The binder covers a largely nonpolar patch on an AlpA family transcriptional regulator from Rhodobacterales. Helices and adjoining loops form this surface, with a tryptophan and several aliphatic side chains bordered by charged residues.

The target sequence, which may represent a single domain of the protein, is: MSQFTSSEIPEARGKNLMTVREVAGELNVGVSTIWRWAKNGDLPQPIKICGSTRWRRADIETLIAIAAA

The starting design is an 83-residue minibinder: SPPVSEPEIKRRAARAAKRARELLRGAREGRVSVAEAERRMRRLIRGMKRLRRAPGLQPKHVQAITIVILAIALLLHQLRSVQ

Backbone model:
């Protein structure tokens, strides 16, 4: 969100930010593996929103592209 | 030792990712054992973690190296399904 007055609404942002379950599904690993990687500082830095943890889809897609190329 | 330059960081990160992909492919095709491929992938991760600790890195370089470490970790996870 660039400014308060120009709020990007979460419906589209839901596609730009991913929950732990979505990340686990995209990477085809268990949710516990995602939490372990996050705890160890090995995931791209997440965003905290109202006590929830989210990951930028672009970062996850970059990870997949590097692994797949 | 002197700070690692941005082009060198990019070269080392790209090389590590390429080698990890080649190791997985080799294991799938039977050219290298799963155990050997795993040992080599873990070595690549250790080298990338060492690079990440180098003095003078900007946050963007730390993030780029971290993404490559995770890509190699994902490849290592996939390697376990080869056996």
């Amino acid at each position: 969100m660039s400014q308060f007055t120009s709020s990007e609404i979460p419906e589209a942002r839901g596609k730009n930010l991913m929950t732990v379950r979505e990340v686990a599904g995209e990477l085809n690993v268990g949710v516990s593996t995602i939490w372990r990687w996050a705890k160890n500082g090995d995931l791209p830095q997440p965003i905290k929103i109202c006590g929830s943890t989210r990951w930028r889809r672009a970062d996850i897609e970059t990870l997949i592209a590097i692994a797949a190329a | 030792s002197p700070p690692v330059s941005e082009p060198e960081i990019k070269r080392r990160a790209a090389r590590a990712a390429k080698r990890a992909r080649e190791l997985l492919r080799g294991a799938r095709e039977g050219r290298v054992s799963v155990a050997e491929a795993e040992r080599r992938m873990r070595r690549l991760i250790r080298g990338m973690k060492r690079l990440r600790r180098a003095p003078g890195l900007q946050p963007k370089h730390v993030q780029a190296i971290t993404i490559v470490i995770l890509a190699i970790a994902l490849l290592l996870h996939q390697l376990r399904s080869v056996q």

Most of its contacts come from its third helix, while R21 reaches the target from the first. All structures here are models, and the effects on binding are predicted from them rather than measured. Each variant is compared with the parent sequence, meaning the best design so far.

The first variant carries H77R, in the binder's third helix, where the histidine rests against target V29. The mutation is predicted to be tolerated, with no clear gain, and is not kept. The arginine touches target V29 and W37 but lies near the like charge of target R36, and binder A73 loses contact with W37, so gains and losses may cancel.

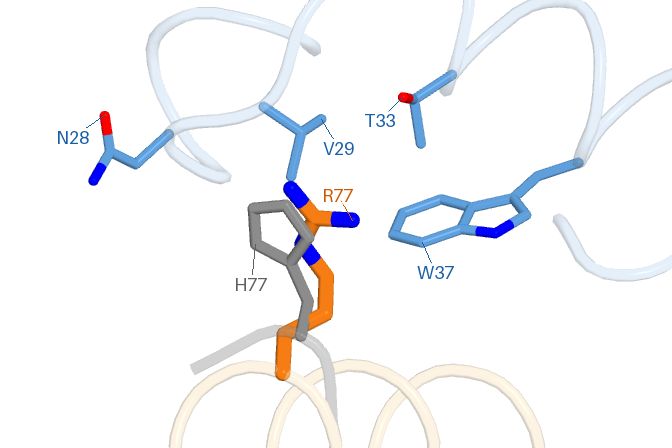
H77R beside target V29, T33 and W37, with the old side chain in gray, the new one in orange and target residues in blue. In every panel, a dashed line is a polar contact in that particular model; some don't hold up in repeat predictions, and the text doesn't count them.

One turn back along the helix, L74K replaces a leucine that lies against target L27. The predicted effect is negative. The variant cannot be placed on the target with confidence, plausibly because a charged amine is costly to bury among nonpolar side chains.

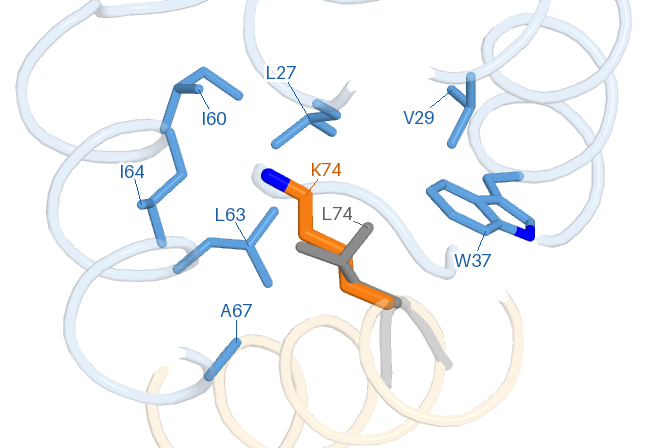
L74K laid onto the parent's pose, near target L27, V29, W37 and L63.

Q63K alters a glutamine, earlier in the same helix, that only grazes target D59. This mutation is predicted to be strongly advantageous, and the variant becomes the parent sequence. The lysine forms a salt bridge with D59, which apparently outweighs its proximity to the positive charge of target R56.

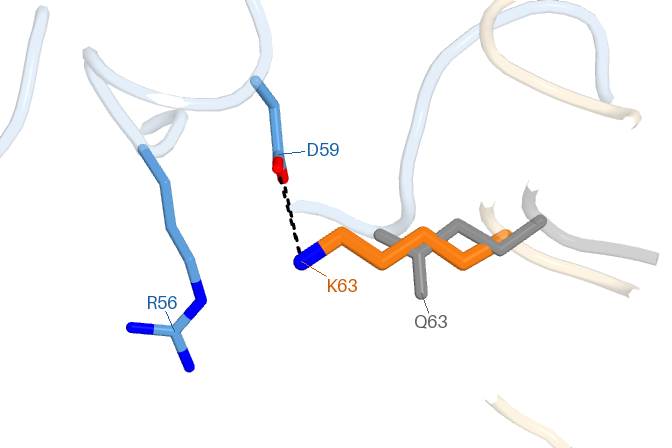
Q63K with target R56 and D59.

In this parent, binder L74 touches both L27 and W37 of the target, and L74V shortens it. The change is predicted to be damaging, although the valine keeps both partners and adds target L63, while binder H77 gains W37. The contacts do not explain the result, but valine's branching next to the backbone makes it less suited to a helix than leucine.

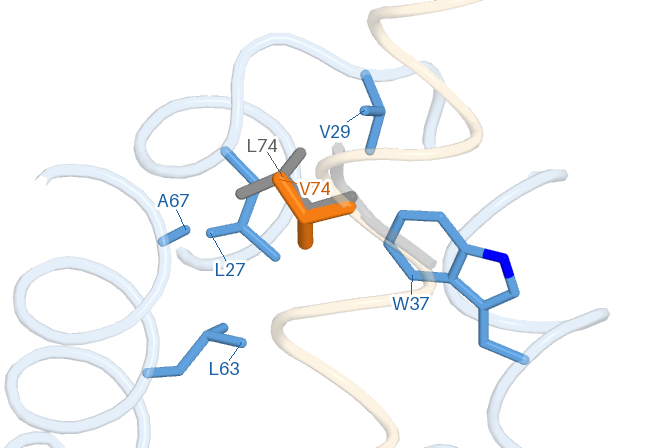
L74V among target L27, V29, W37, L63 and A67.

In the first helix, R21L removes an arginine that donates a hydrogen bond to the backbone of target I66 and lies against A67 and A69. The predicted effect is strongly negative, and no reliable binding pose emerges. Leucine is shorter and has no side-chain donor, so it probably cannot secure this end of the target's last helix.

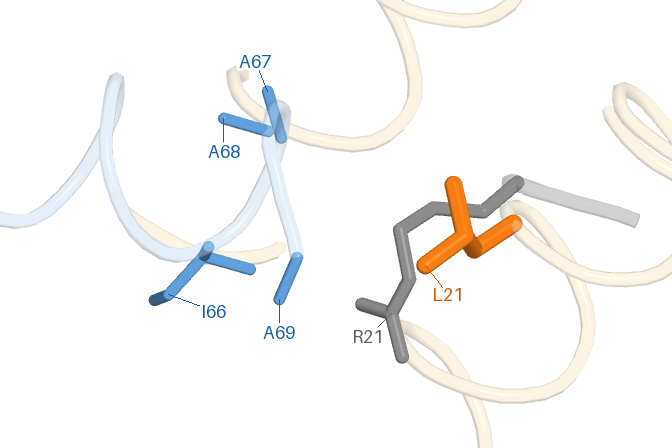
R21L next to target I66, A67, A68 and A69.

K49E reverses a charge in the binder's second helix, where the lysine forms a salt bridge with target D42. This is predicted to be highly damaging. The model no longer settles on a confident arrangement, consistent with an attraction to D42 having become a repulsion.

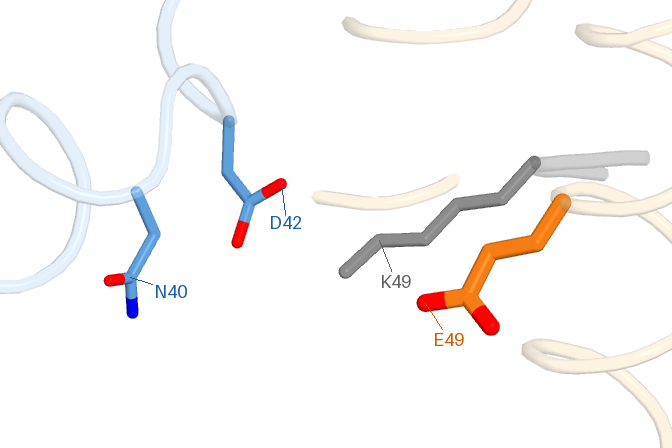
K49E with target N40 and D42.

K63D reverses the charge of the lysine that pairs with target D59 and sits near R56. The predicted effect is large and negative. The aspartate makes no lasting contact with the target, and binder R80 now lies near the like charge of target R36. The short acidic side chain probably loses the pairing with D59 without finding a substitute in R56.

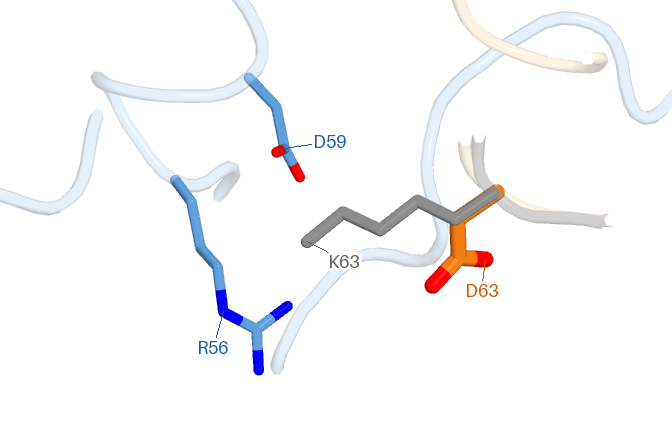
K63D with target R56 and D59.

In the middle of the third helix, L70I exchanges a leucine that contacts target W37, D42, L43 and L63 for its isomer. The mutation is predicted to be severely damaging. Isoleucine touches the same four residues, and binder K63 even moves clear of target R56, so the contacts offer no explanation. A branch so near the backbone may fit poorly in a confined space.

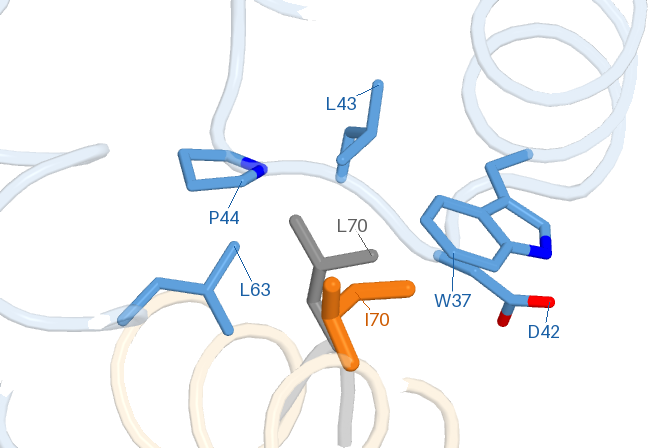
L70I among target W37, D42, L43, P44 and L63.

L70A trims the same leucine, with its four partners, to a methyl group. Here the predicted effect is strongly positive, and the mutation joins Q63K in the parent sequence. Alanine touches only target L43 and L63, but contacts appear elsewhere: binder K49 hydrogen-bonds to the backbone of target N40, binder A71 meets target L63, and binder H77 meets target W37. A small residue seems to let the helix seat more closely than either leucine or isoleucine allows.

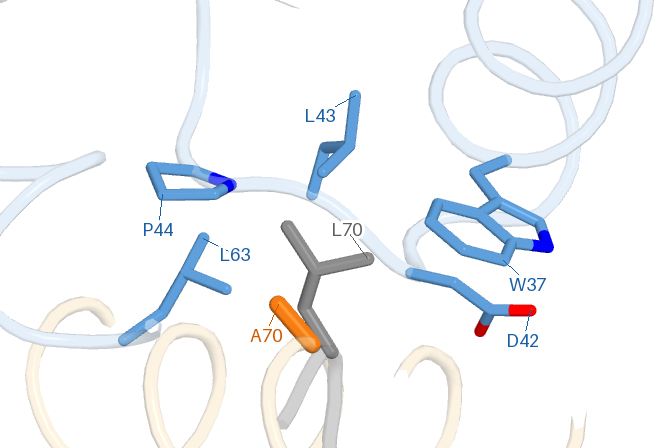
L70A among target W37, D42, L43, P44 and L63.

K63H places a histidine where the lysine bridges to target D59, close to R56. The predicted effect is neutral, and the lysine stays. Histidine hydrogen-bonds to D59 without the like-charge encounter with R56, which suggests that a well-placed donor can serve about as well as a full positive charge.

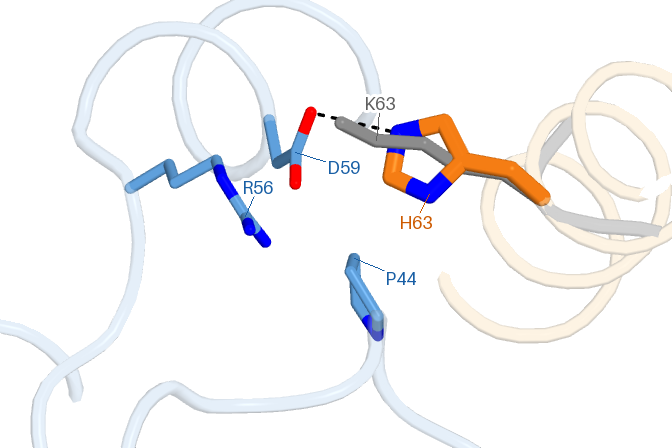
K63H with target P44, R56 and D59.

H77Y enlarges the ring that now rests on target V29 and W37. It is predicted to be damaging. Tyrosine keeps both contacts and adds target T33, but binder A71 parts from target L63. The broader rigid ring may shift the helix in a way that the flexible arginine, tried on an earlier parent, can avoid.

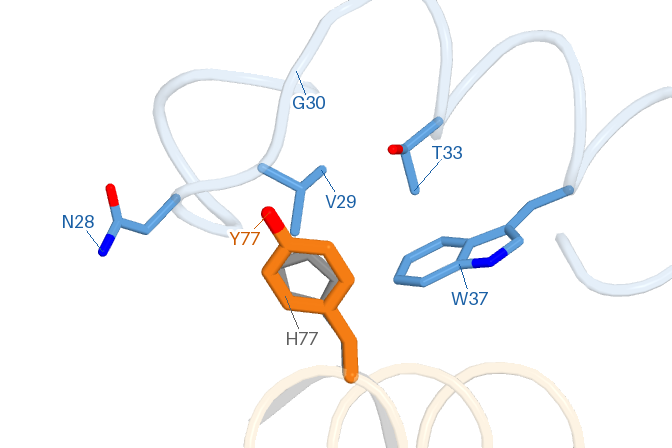
H77Y near target N28, V29, G30, T33 and W37.

I67V takes one carbon from a binder isoleucine that touches target P44, D59, T62 and L63. The mutation is predicted to be tolerated but brings no improvement, so it is not adopted. Valine retains only T62 and L63, implying that the other two contacts contribute little.

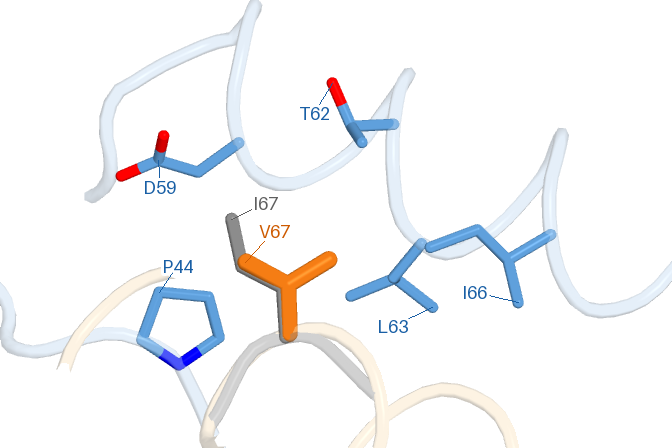
I67V with target P44, D59, T62, L63 and I66.

Its neighbor, binder T66, sits against target L43, and T66L makes it larger and wholly nonpolar. The predicted effect is negative. Leucine merely brushes target G41, L43, P44 and Q45, and although binder A73 gains target D42, binder R52 loses a hydrogen bond to the backbone of G41. The leucine may disturb the fit to this loop without packing well enough to compensate.

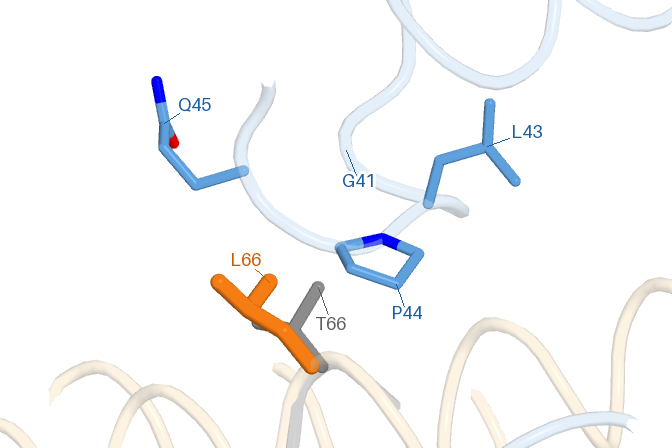
T66L beside target G41, L43, P44 and Q45.

K49L substitutes an uncharged side chain for the lysine that engages both target D42 and the backbone of N40. This is predicted to be very damaging, and the variant has no dependable pose. Together with K49E, it suggests that the lysine's polar interactions matter in themselves, since losing them is costly even without adding a repulsive charge.

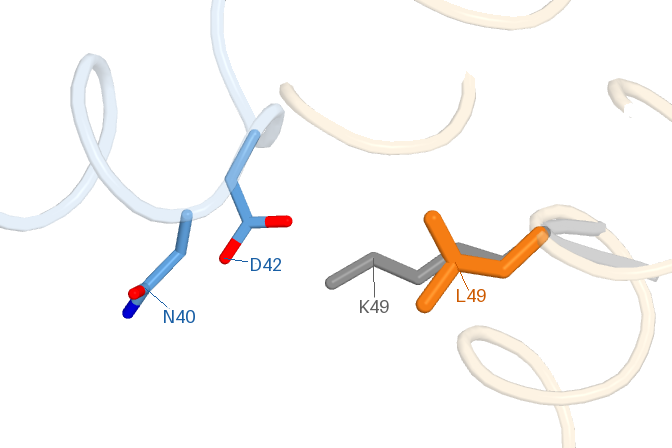
K49L laid onto the parent's pose, near target N40 and D42.

T66Y puts an aromatic ring in place of the threonine that contacts target L43. The predicted effect is negligible, and the parent sequence stands. Tyrosine lies against target G41, P44 and Q45 instead, while binder K63 also packs against target D59. Size alone is therefore unlikely to explain the leucine result, and a flat ring may simply follow the loop better.

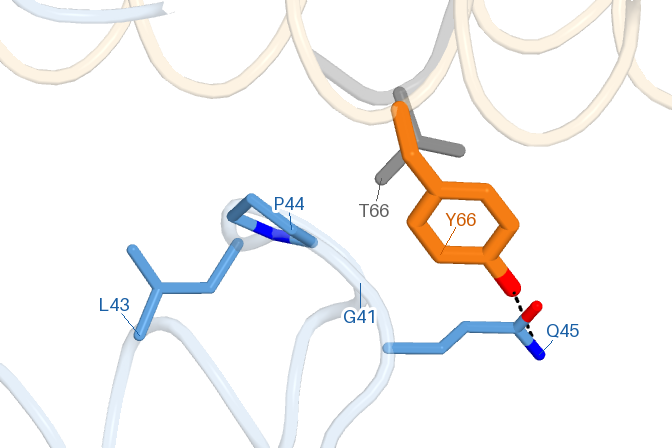
T66Y beside target G41, L43, P44 and Q45.

A71F enlarges a binder alanine that faces L63, I66 and A67 on the target's last helix. The predicted effect is negative. Phenylalanine keeps I66 and A67 but loses L63. Binder R21 and L75 also lose their packing against target A67, and binder I67 leaves target D59. Despite new contacts from binder K63 to target D59 and from binder T66 to target P44, the ring appears to wedge the helices apart.

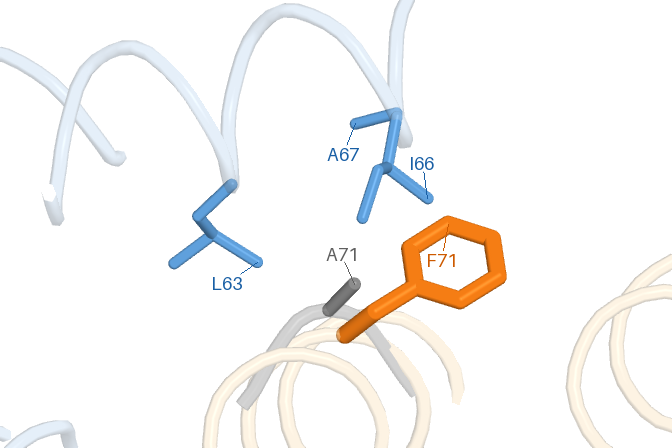
A71F against target L63, I66 and A67.

A17S adds a hydroxyl to an alanine in the binder's first helix that makes only glancing contact with target I66. The mutation is predicted to be tolerated, without benefit, and is not carried forward. Serine touches I66 just as lightly, so the position is probably too peripheral for this small change to matter.

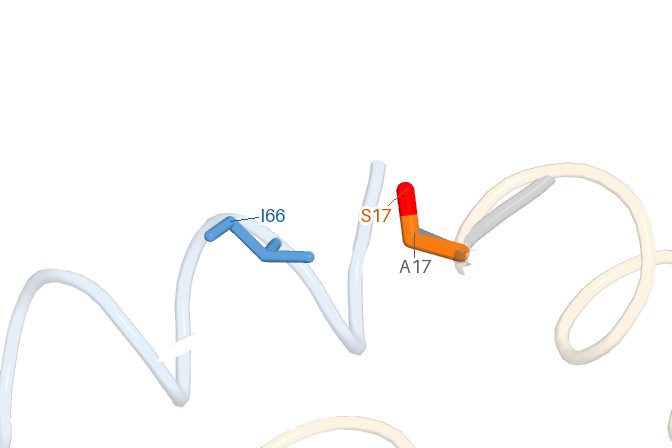
A17S near target I66.

A71N introduces an amide at the alanine nestled against target L63, I66 and A67. It is predicted to be strongly damaging, leaving no confident model of the complex. Asparagine probably both crowds the site and buries polar atoms that these nonpolar side chains cannot satisfy.

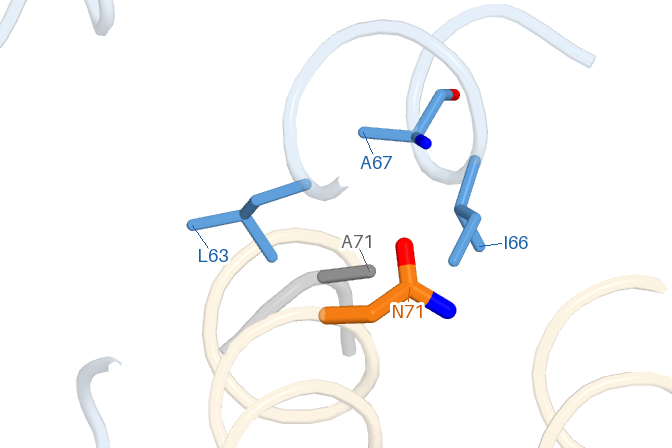
A71N against target L63, I66 and A67.

The best design overall therefore carries Q63K and L70A. It is predicted to be far superior to the starting design, and its interface is modelled with confidence.

Its sequence is: SPPVSEPEIKRRAARAAKRARELLRGAREGRVSVAEAERRMRRLIRGMKRLRRAPGLQPKHVKAITIVIAAIALLLHQLRSVQ

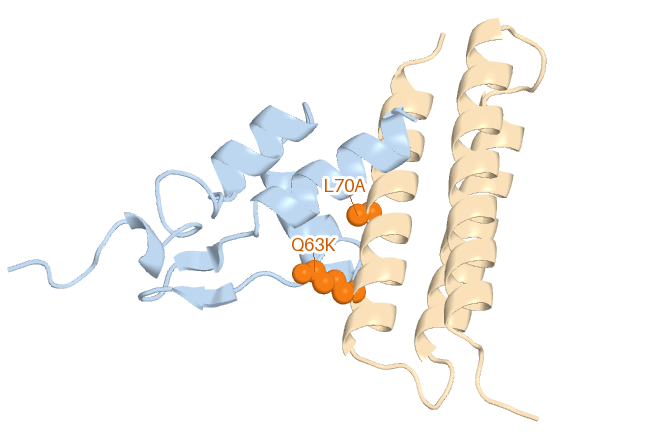
The whole final complex, with the target in pale blue, the binder in pale orange and the side chains that differ from the start as orange spheres.

For this target, the predictions favor a helix lying close against the nonpolar patch formed by L27, W37, L43, L63, I66 and A67. On the binder, that means alanine at positions 70 and 71, leucine at 74, and an aliphatic residue such as isoleucine or valine at 67. Around this core they favor polar anchors: arginine at 21 for the backbone of target I66, lysine at 49 for target D42 and the backbone of N40, and lysine or histidine at 63 for target D59. Binder positions 17, 66 and 77 allow some variation, though not leucine at 66 or tyrosine at 77. The predictions argue against larger side chains at 70 and 71, valine or lysine at 74, acidic residues facing the target's aspartates, and leucine in place of R21 or K49. Close fit and suitably paired polar groups appear to matter more than the number of residues a side chain touches.